Researcher: The target is a fimbrial protein from Enterobacterales: MSTNYVIQPLETVTVWDDAEPIIPTVSKSVIVTNNGETKLEVVNYWAPPSHVFYPDTTYWVEPNDTIIVQAPERSFYYYRVNVTNSDDTKVGAAIVEILD

The starting binder is a nanobody: EVQLVESGGGLVQPGGSLTLSCAASGFTFSPRIMAWYRQAPGKKRELVAGIVIGGITSYMDSVKGRFTISRDNAKNSVYLQMNSLRAEDTAVYYCATSTNYYYLSLNQEESYDLWGQGTLVTVSS

This is the structural model for those sequences.
């Protein structure tokens, strides 16, 4: 199942938010397709039970590219993936699919 | 131990069709991205088509509508159906994939760290 996002200049949207991963490696892959004209920043995060999110890795997606982001191998209770439109004037767009 | 083996190349007339196949062996999991690249003499290797394990595809502009990439995850195989072939499609075609688990870009060549030997496609009258 895929979701289309329209992302305003410099806006950040949460595209995956897994509140209860049972085992660290079972959180799903996030596929991000940049179908807009702007460069997108993708950052995945993890959090312990305290619900304080820590960034793991920053990825970049050029227009018309598709990336796959996998949760890191570690124990966590929460996993999150955010997409930010890095352009300060143009509207961005993404298609996001969560891969089981 | 891990290998990619291409097949299906050959000589074909303009307007003709070929199907390229690539079988991946030695993997303990389904490859997450697979792609076909091509390289003509004197030119840089270029992405022809790529496919993500979930089915999302990407094509270079000059092959859109003529080429179709597909995969069979049960066989760890990727295919390139090439229709309406043109002289400029003449190249060695390479199958590629990645062993990187955590981050993969479909369109960036740096994501592909495993390559097949190549299969020659010649389009000539």
């Amino acid at each position: 199942m895929s979701t289309n996002y329209v992302i305003q200049p410099l806006e950040t949207v949460t595209v995956w938010d897994d509140a209860e991963p049972i085992i660290p490696t079972v959180s799903k892959s996030v596929i991000v397709t940049n179908n807009g004209e702007t460069k997108l920043e993708v950052v995945n995060y993890w959090a312990p039970p305290s619900h304080v999110f820590y960034p793991d890795t920053t990825y970049w997606v050029e227009p018309n590219d598709t990336i796959i982001v996998q949760a890191p191998e570690r124990s966590f209770y929460y996993y999150r993936v955010n997409v930010t439109n890095s352009d300060d004037t143009k509207v961005g767009a993404a298609i996001v699919e969560i891969l089981d | 131990e891990v290998q990619l083996v291409e097949s299906g190349g050959g000589l074909v007339q303009p307007g003709g069709s070929l199907t390229l196949s690539c079988a991946a062996s030695g993997f303990t999991f389904s490859p997450r991205i697979m792609a076909w690249y091509r390289q003509a003499p004197g030119k840089k290797r270029e992405l022809v088509a790529g496919i993500v394990i979930g089915g999302i595809t990407s094509y270079m502009d000059s092959v859109k509508g003529r080429f179709t990439i597909s995969r069979d995850n049960a066989k760890n195989s990727v295919y390139l159906q090439m229709n309406s072939l043109r002289a400029e499609d003449t190249a060695v075609y390479y199958c590629a994939t990645s062993t990187n688990y955590y981050y993969l870009s479909l369109n960036q060549e740096e994501s592909y760290d495993l390559w097949g030997q190549g299969t020659l496609v010649t389009v000539s009258s």

All structures and binding effects here are computed, and only experiments could confirm them.

With each chain numbered sequentially, the first step is Y103E in the binder's CDR3. What happens?

Modeller: Predicted binding is sharply reduced. Y103 rests against target Y59 and I67, whereas the glutamate variant cannot be placed reliably. A charged side chain is probably a poor substitute for a ring on that aromatic and aliphatic patch.

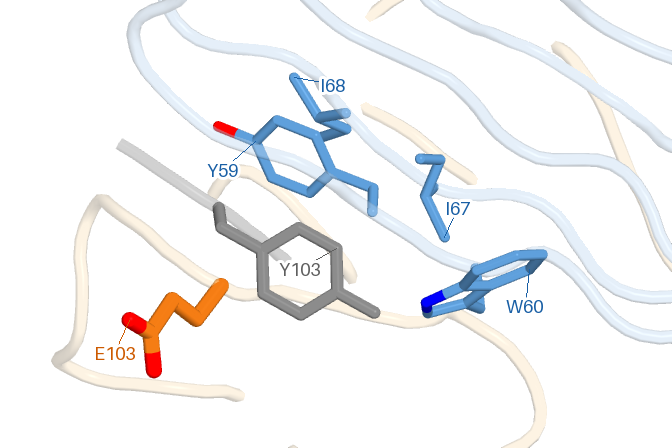
Y103E beside target Y59, W60, I67 and I68, with the old side chain gray, the new one orange and target residues blue. The close-ups each come from a single predicted structure, whose polar contacts are dashed; the discussion ignores those that don't recur across predictions.

Researcher: What about Y101N, in the same loop?

Modeller: It underperforms the starting design in silico. The tyrosine lies against target Q70, but the asparagine variant has no dependable pose, so the cause is unclear.

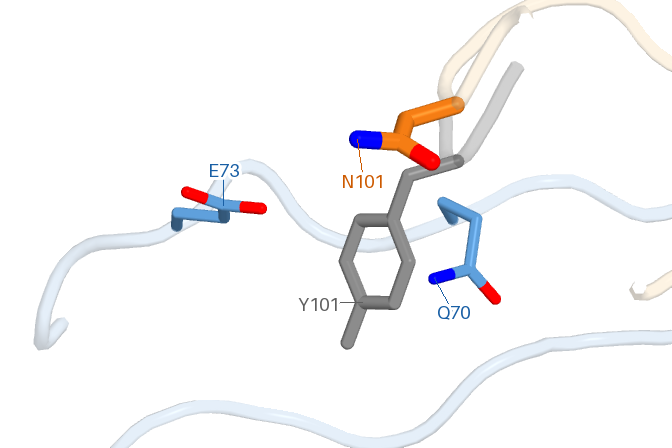
Y101N with target Q70 and E73.

Researcher: And Y102I together with S105N, both in CDR3?

Modeller: The pair greatly reduces predicted binding. Y102 leans on target Q70 and pairs backbones with it, while S105 hydrogen-bonds to target D65. No convincing complex emerges afterward, and neither swap can be blamed alone.

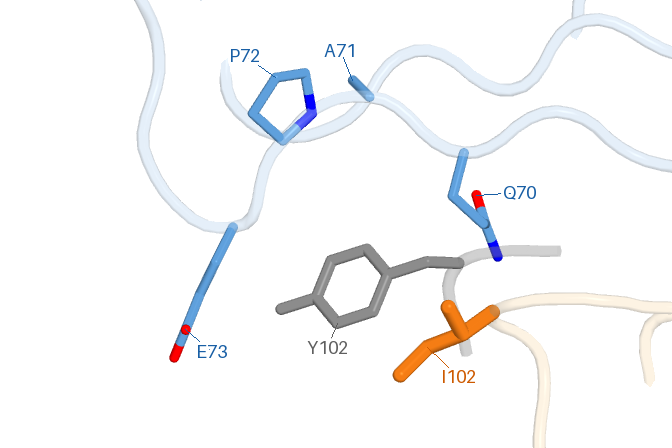
Y102I with target Q70, A71, P72 and E73.

Researcher: How does S58L in CDR2 fare?

Modeller: It underperforms badly in silico, so the starting design remains the incumbent. S58 has no consistent target contact and the variant's placement is uncertain, leaving the loss unexplained.

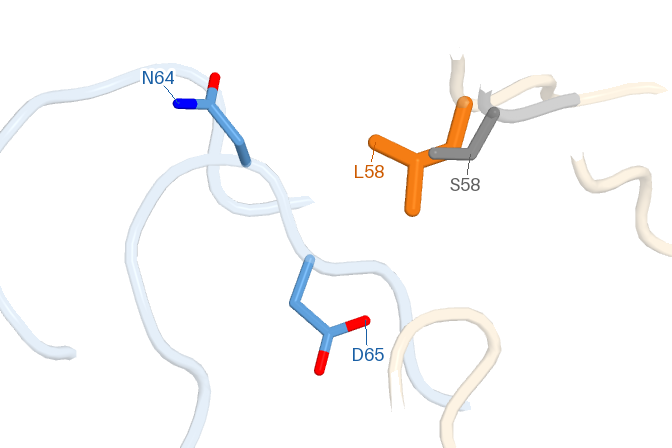
S58L with target N64 and D65.

Researcher: Back in CDR3, what does N107L do?

Modeller: Predicted binding is improved, and this becomes the incumbent. Leucine gives up the asparagine's hydrogen bond to the backbone of target N64, but keeps both the packing and the backbone hydrogen bond with target D65. Binder V52 also gains contact with target T66. The N64 bond seems dispensable, perhaps because water competes for such polar partners.

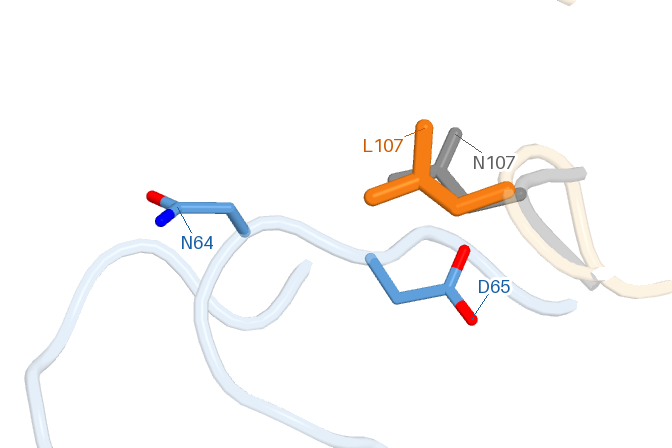
N107L with target N64 and D65.

Researcher: What comes of G54T in CDR2?

Modeller: It outperforms the incumbent in silico and is kept. Glycine only grazes target E97, while threonine hydrogen-bonds to it and sits against target I31. A hydroxyl and a methyl plausibly suit this mixed surface, even though binder V52 loses its packing with target I31 and T66.

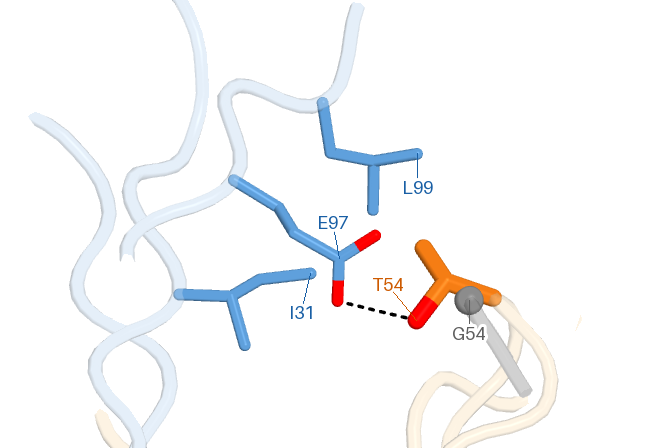
G54T with target I31, E97 and L99.

Researcher: And S105H in CDR3?

Modeller: Predicted binding is much reduced. Histidine retains serine's hydrogen bond to target D65 and adds contact with I67, and binder V52 regains target T66. However, binder R32 loses its hydrogen bond to target S29. The bulkier ring may shift the fit, trading local gains for a loss elsewhere.

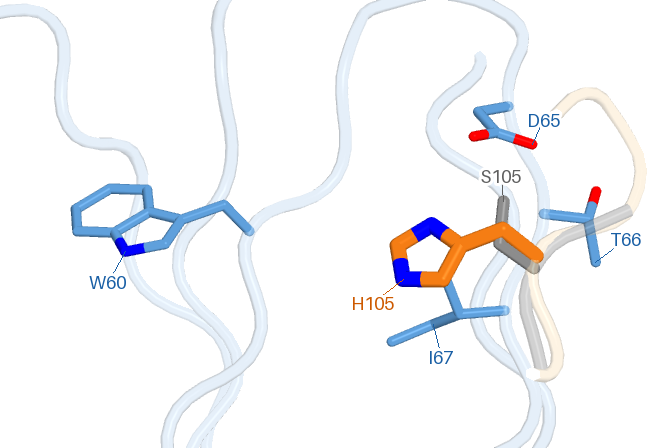
S105H with target W60, D65, T66 and I67.

Researcher: What about its neighbour, with L106T?

Modeller: That swap underperforms by a wide margin in silico. L106 lies against target T66, their backbones hydrogen-bonded, and the variant finds no reliable pose. Threonine could offer the same backbone bond, so the loss may reflect its shorter, more polar side chain.

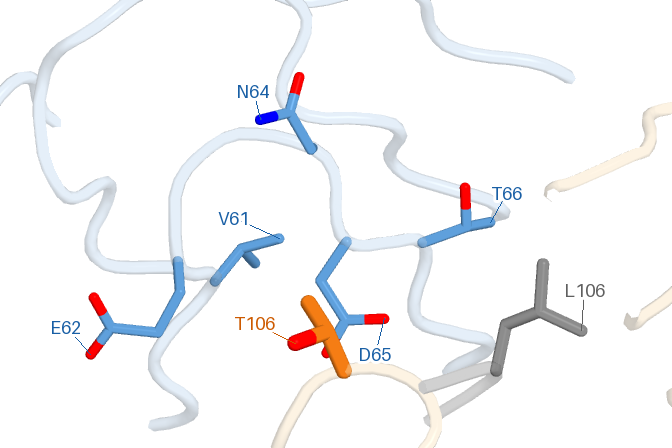
L106T laid onto the earlier design's pose, with target V61, E62, N64, D65 and T66.

Researcher: How does T54A in CDR2 compare?

Modeller: It heavily reduces predicted binding. Threonine's packing with target I31 and hydrogen bond to E97 give way to faint contact with I31, E97 and L99. Binder V52 settles against target I68, apparently without compensating. Since glycine also trails threonine, both reach and a hydroxyl probably help here.

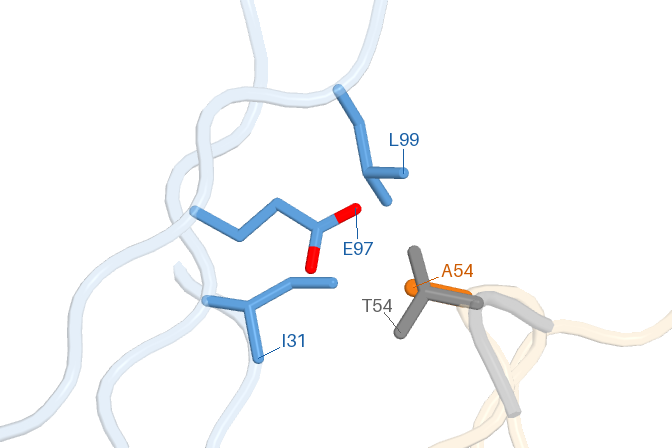
T54A with target I31, E97 and L99.

Researcher: Suppose Y101N is combined with Q108K in CDR3?

Modeller: In silico, the combination underperforms severely. In the incumbent, Y101 touches and hydrogen-bonds to target Q70, while Q108 just brushes target D65. The variant's placement is too uncertain to show new contacts, and the two effects cannot be separated.

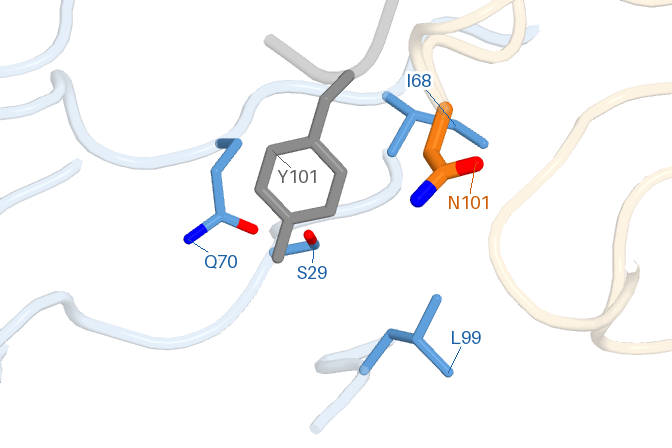
Y101N laid onto the earlier design's pose, with target S29, I68, Q70 and L99.

Researcher: The next step pairs V52S in CDR2 with Q108R in CDR3. The result?

Modeller: Predicted binding is strongly reduced. V52 only skims target I31, T66 and I68, as Q108 does D65, and the variant has no trustworthy pose. Serine may suit that largely nonpolar patch poorly, but the arginine could equally be responsible.

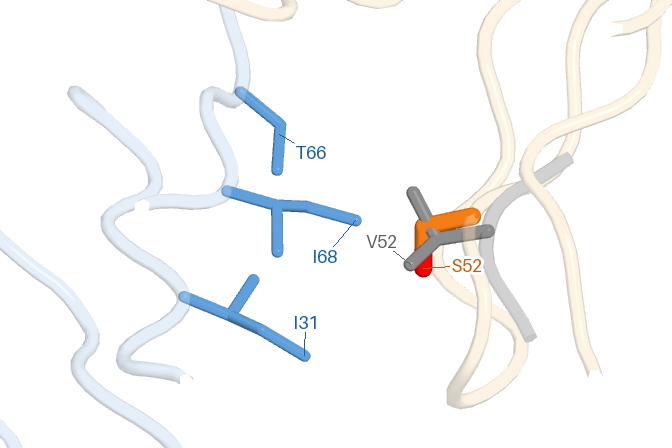
V52S laid onto the earlier design's pose, with target I31, T66 and I68.

Researcher: What of Y103I with S105N in CDR3?

Modeller: Together they far underperform the incumbent in silico. Isoleucine loses the tyrosine's hold on target Y59 and I67 and finds no lasting replacement. N105 exchanges the hydrogen bond to target D65 for one to the W60 backbone, and touches I67. Binder V52 gains packing with target T66, and binder Q108 a hydrogen bond to D65. Losing the ring may outweigh these gains, though neither swap is isolated.

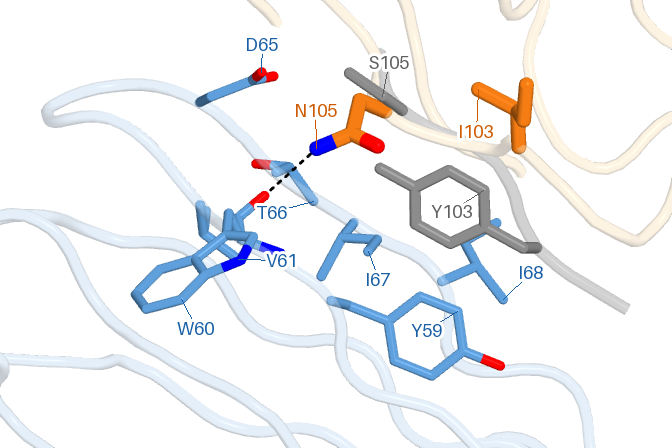
S105N and Y103I with target Y59, W60, D65 and I67.

Researcher: And S58K in CDR2?

Modeller: Predicted binding is reduced substantially. As with leucine, the variant cannot be positioned with confidence, and serine has no stable target contact to explain why. It might help shape the nanobody itself, or leave room that larger residues fill.

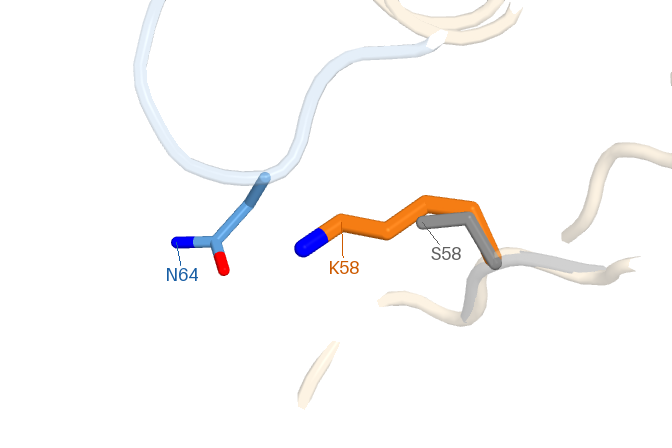
S58K laid onto the earlier design's pose, with target N64.

Researcher: How do Y103V and S105R do together in CDR3?

Modeller: They underperform markedly in silico. The swaps replace the ring lying on target Y59 and I67 and the small partner of target D65, and no credible pose results. Either could hurt, given the earlier single swaps at these positions.

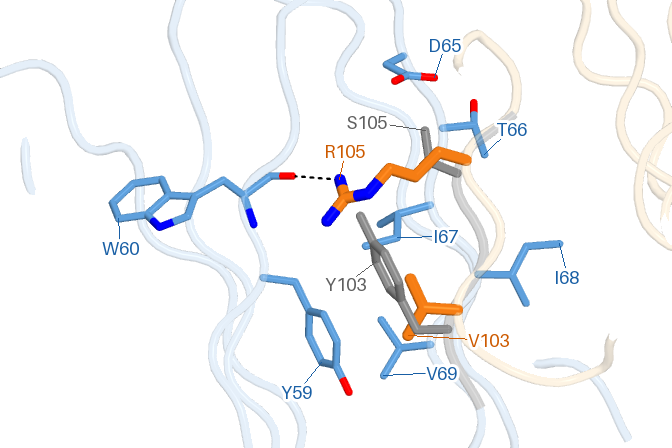
S105R and Y103V with target Y59, W60, D65 and I67.

Researcher: What happens with F29Y in CDR1 plus Y101N in CDR3?

Modeller: Predicted binding is improved, and both swaps join the incumbent. Neither phenylalanine nor tyrosine at binder position 29 contacts the target steadily. N101 merely brushes target Q70, where Y101 packed and hydrogen-bonded, and binder V52 regains target T66. These contacts do not readily explain the gain. Y101N features in earlier losses, so its effect may depend on context, but F29Y is never seen alone and cannot take the credit.

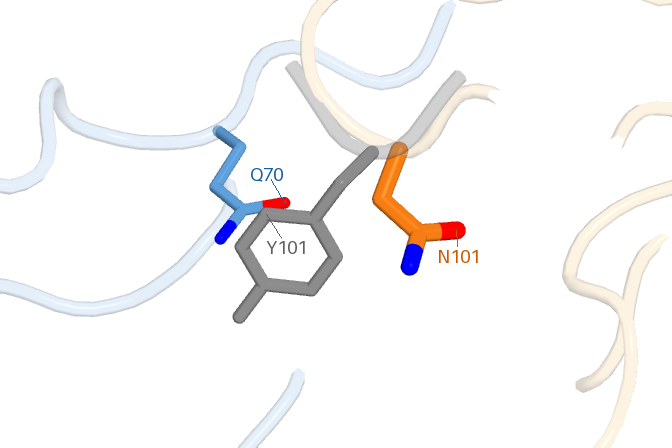
Y101N with target Q70.

Researcher: And I56W in CDR2 with N101Q in CDR3?

Modeller: This pair underperforms in silico. Tryptophan trades isoleucine's contact with target E97 for T33 and I95, while glutamine, like asparagine, hardly reaches target Q70. Leaving E97 is the more visible change, but either swap may carry the cost.

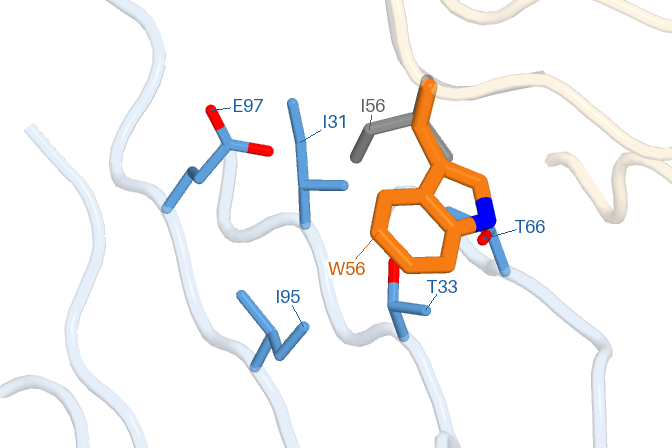
I56W with target I31, T33, T66, I95 and E97.

Researcher: What does R32N in CDR1 do?

Modeller: It reduces predicted binding steeply. Arginine hydrogen-bonds to target S29 and Q70 and lies across I68 and L99, whereas asparagine keeps only I68. Binder T54 also loses its hydrogen bond to target E97, I56 its packing there, and Y102 its packing with target Q70. Arginine's long stem and polar tip probably help seat the other loops.

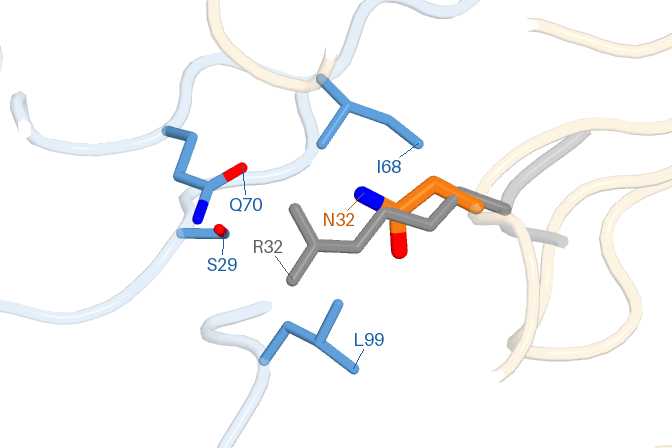
R32N with target S29, I68, Q70 and L99.

Researcher: Which design comes out best overall?

Modeller: The incumbent carrying F29Y, G54T, Y101N and N107L far outperforms the start in silico, with moderate confidence in its predicted interface. Its sequence is: EVQLVESGGGLVQPGGSLTLSCAASGFTYSPRIMAWYRQAPGKKRELVAGIVITGITSYMDSVKGRFTISRDNAKNSVYLQMNSLRAEDTAVYYCATSTNNYYLSLLQEESYDLWGQGTLVTVSS

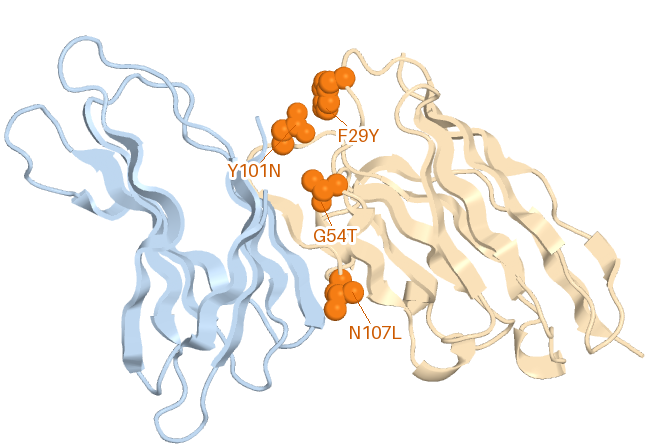
The whole final complex, with the target pale blue, the binder pale orange and side chains that differ from the start as orange spheres.

Researcher: So what does this target want from a binder?

Modeller: The predictions favor a CDR3 running alongside a target strand, with binder Y102, L104 and L106 pairing backbones with target Q70, I68 and T66. Y102 also hydrogen-bonds to target E73. Along that stretch they prefer an aromatic ring at 103 against target Y59 and I67, a small hydrogen-bonding serine at 105 for target D65, and leucines at 106 and 107.

Elsewhere they favor a long arginine at binder position 32, bridging target S29 and Q70, and threonine at 54, bonding to target E97. Binder V52, I53 and I56 supply nonpolar packing against target T66, L99 and E97.

They disfavor shortening 32 or 54, glutamate at 103, bulk at 105, threonine at 106, and leucine or lysine at 58, even though S58 has no steady partner. Added local contacts do not guarantee improved predicted binding, especially when established ones are lost.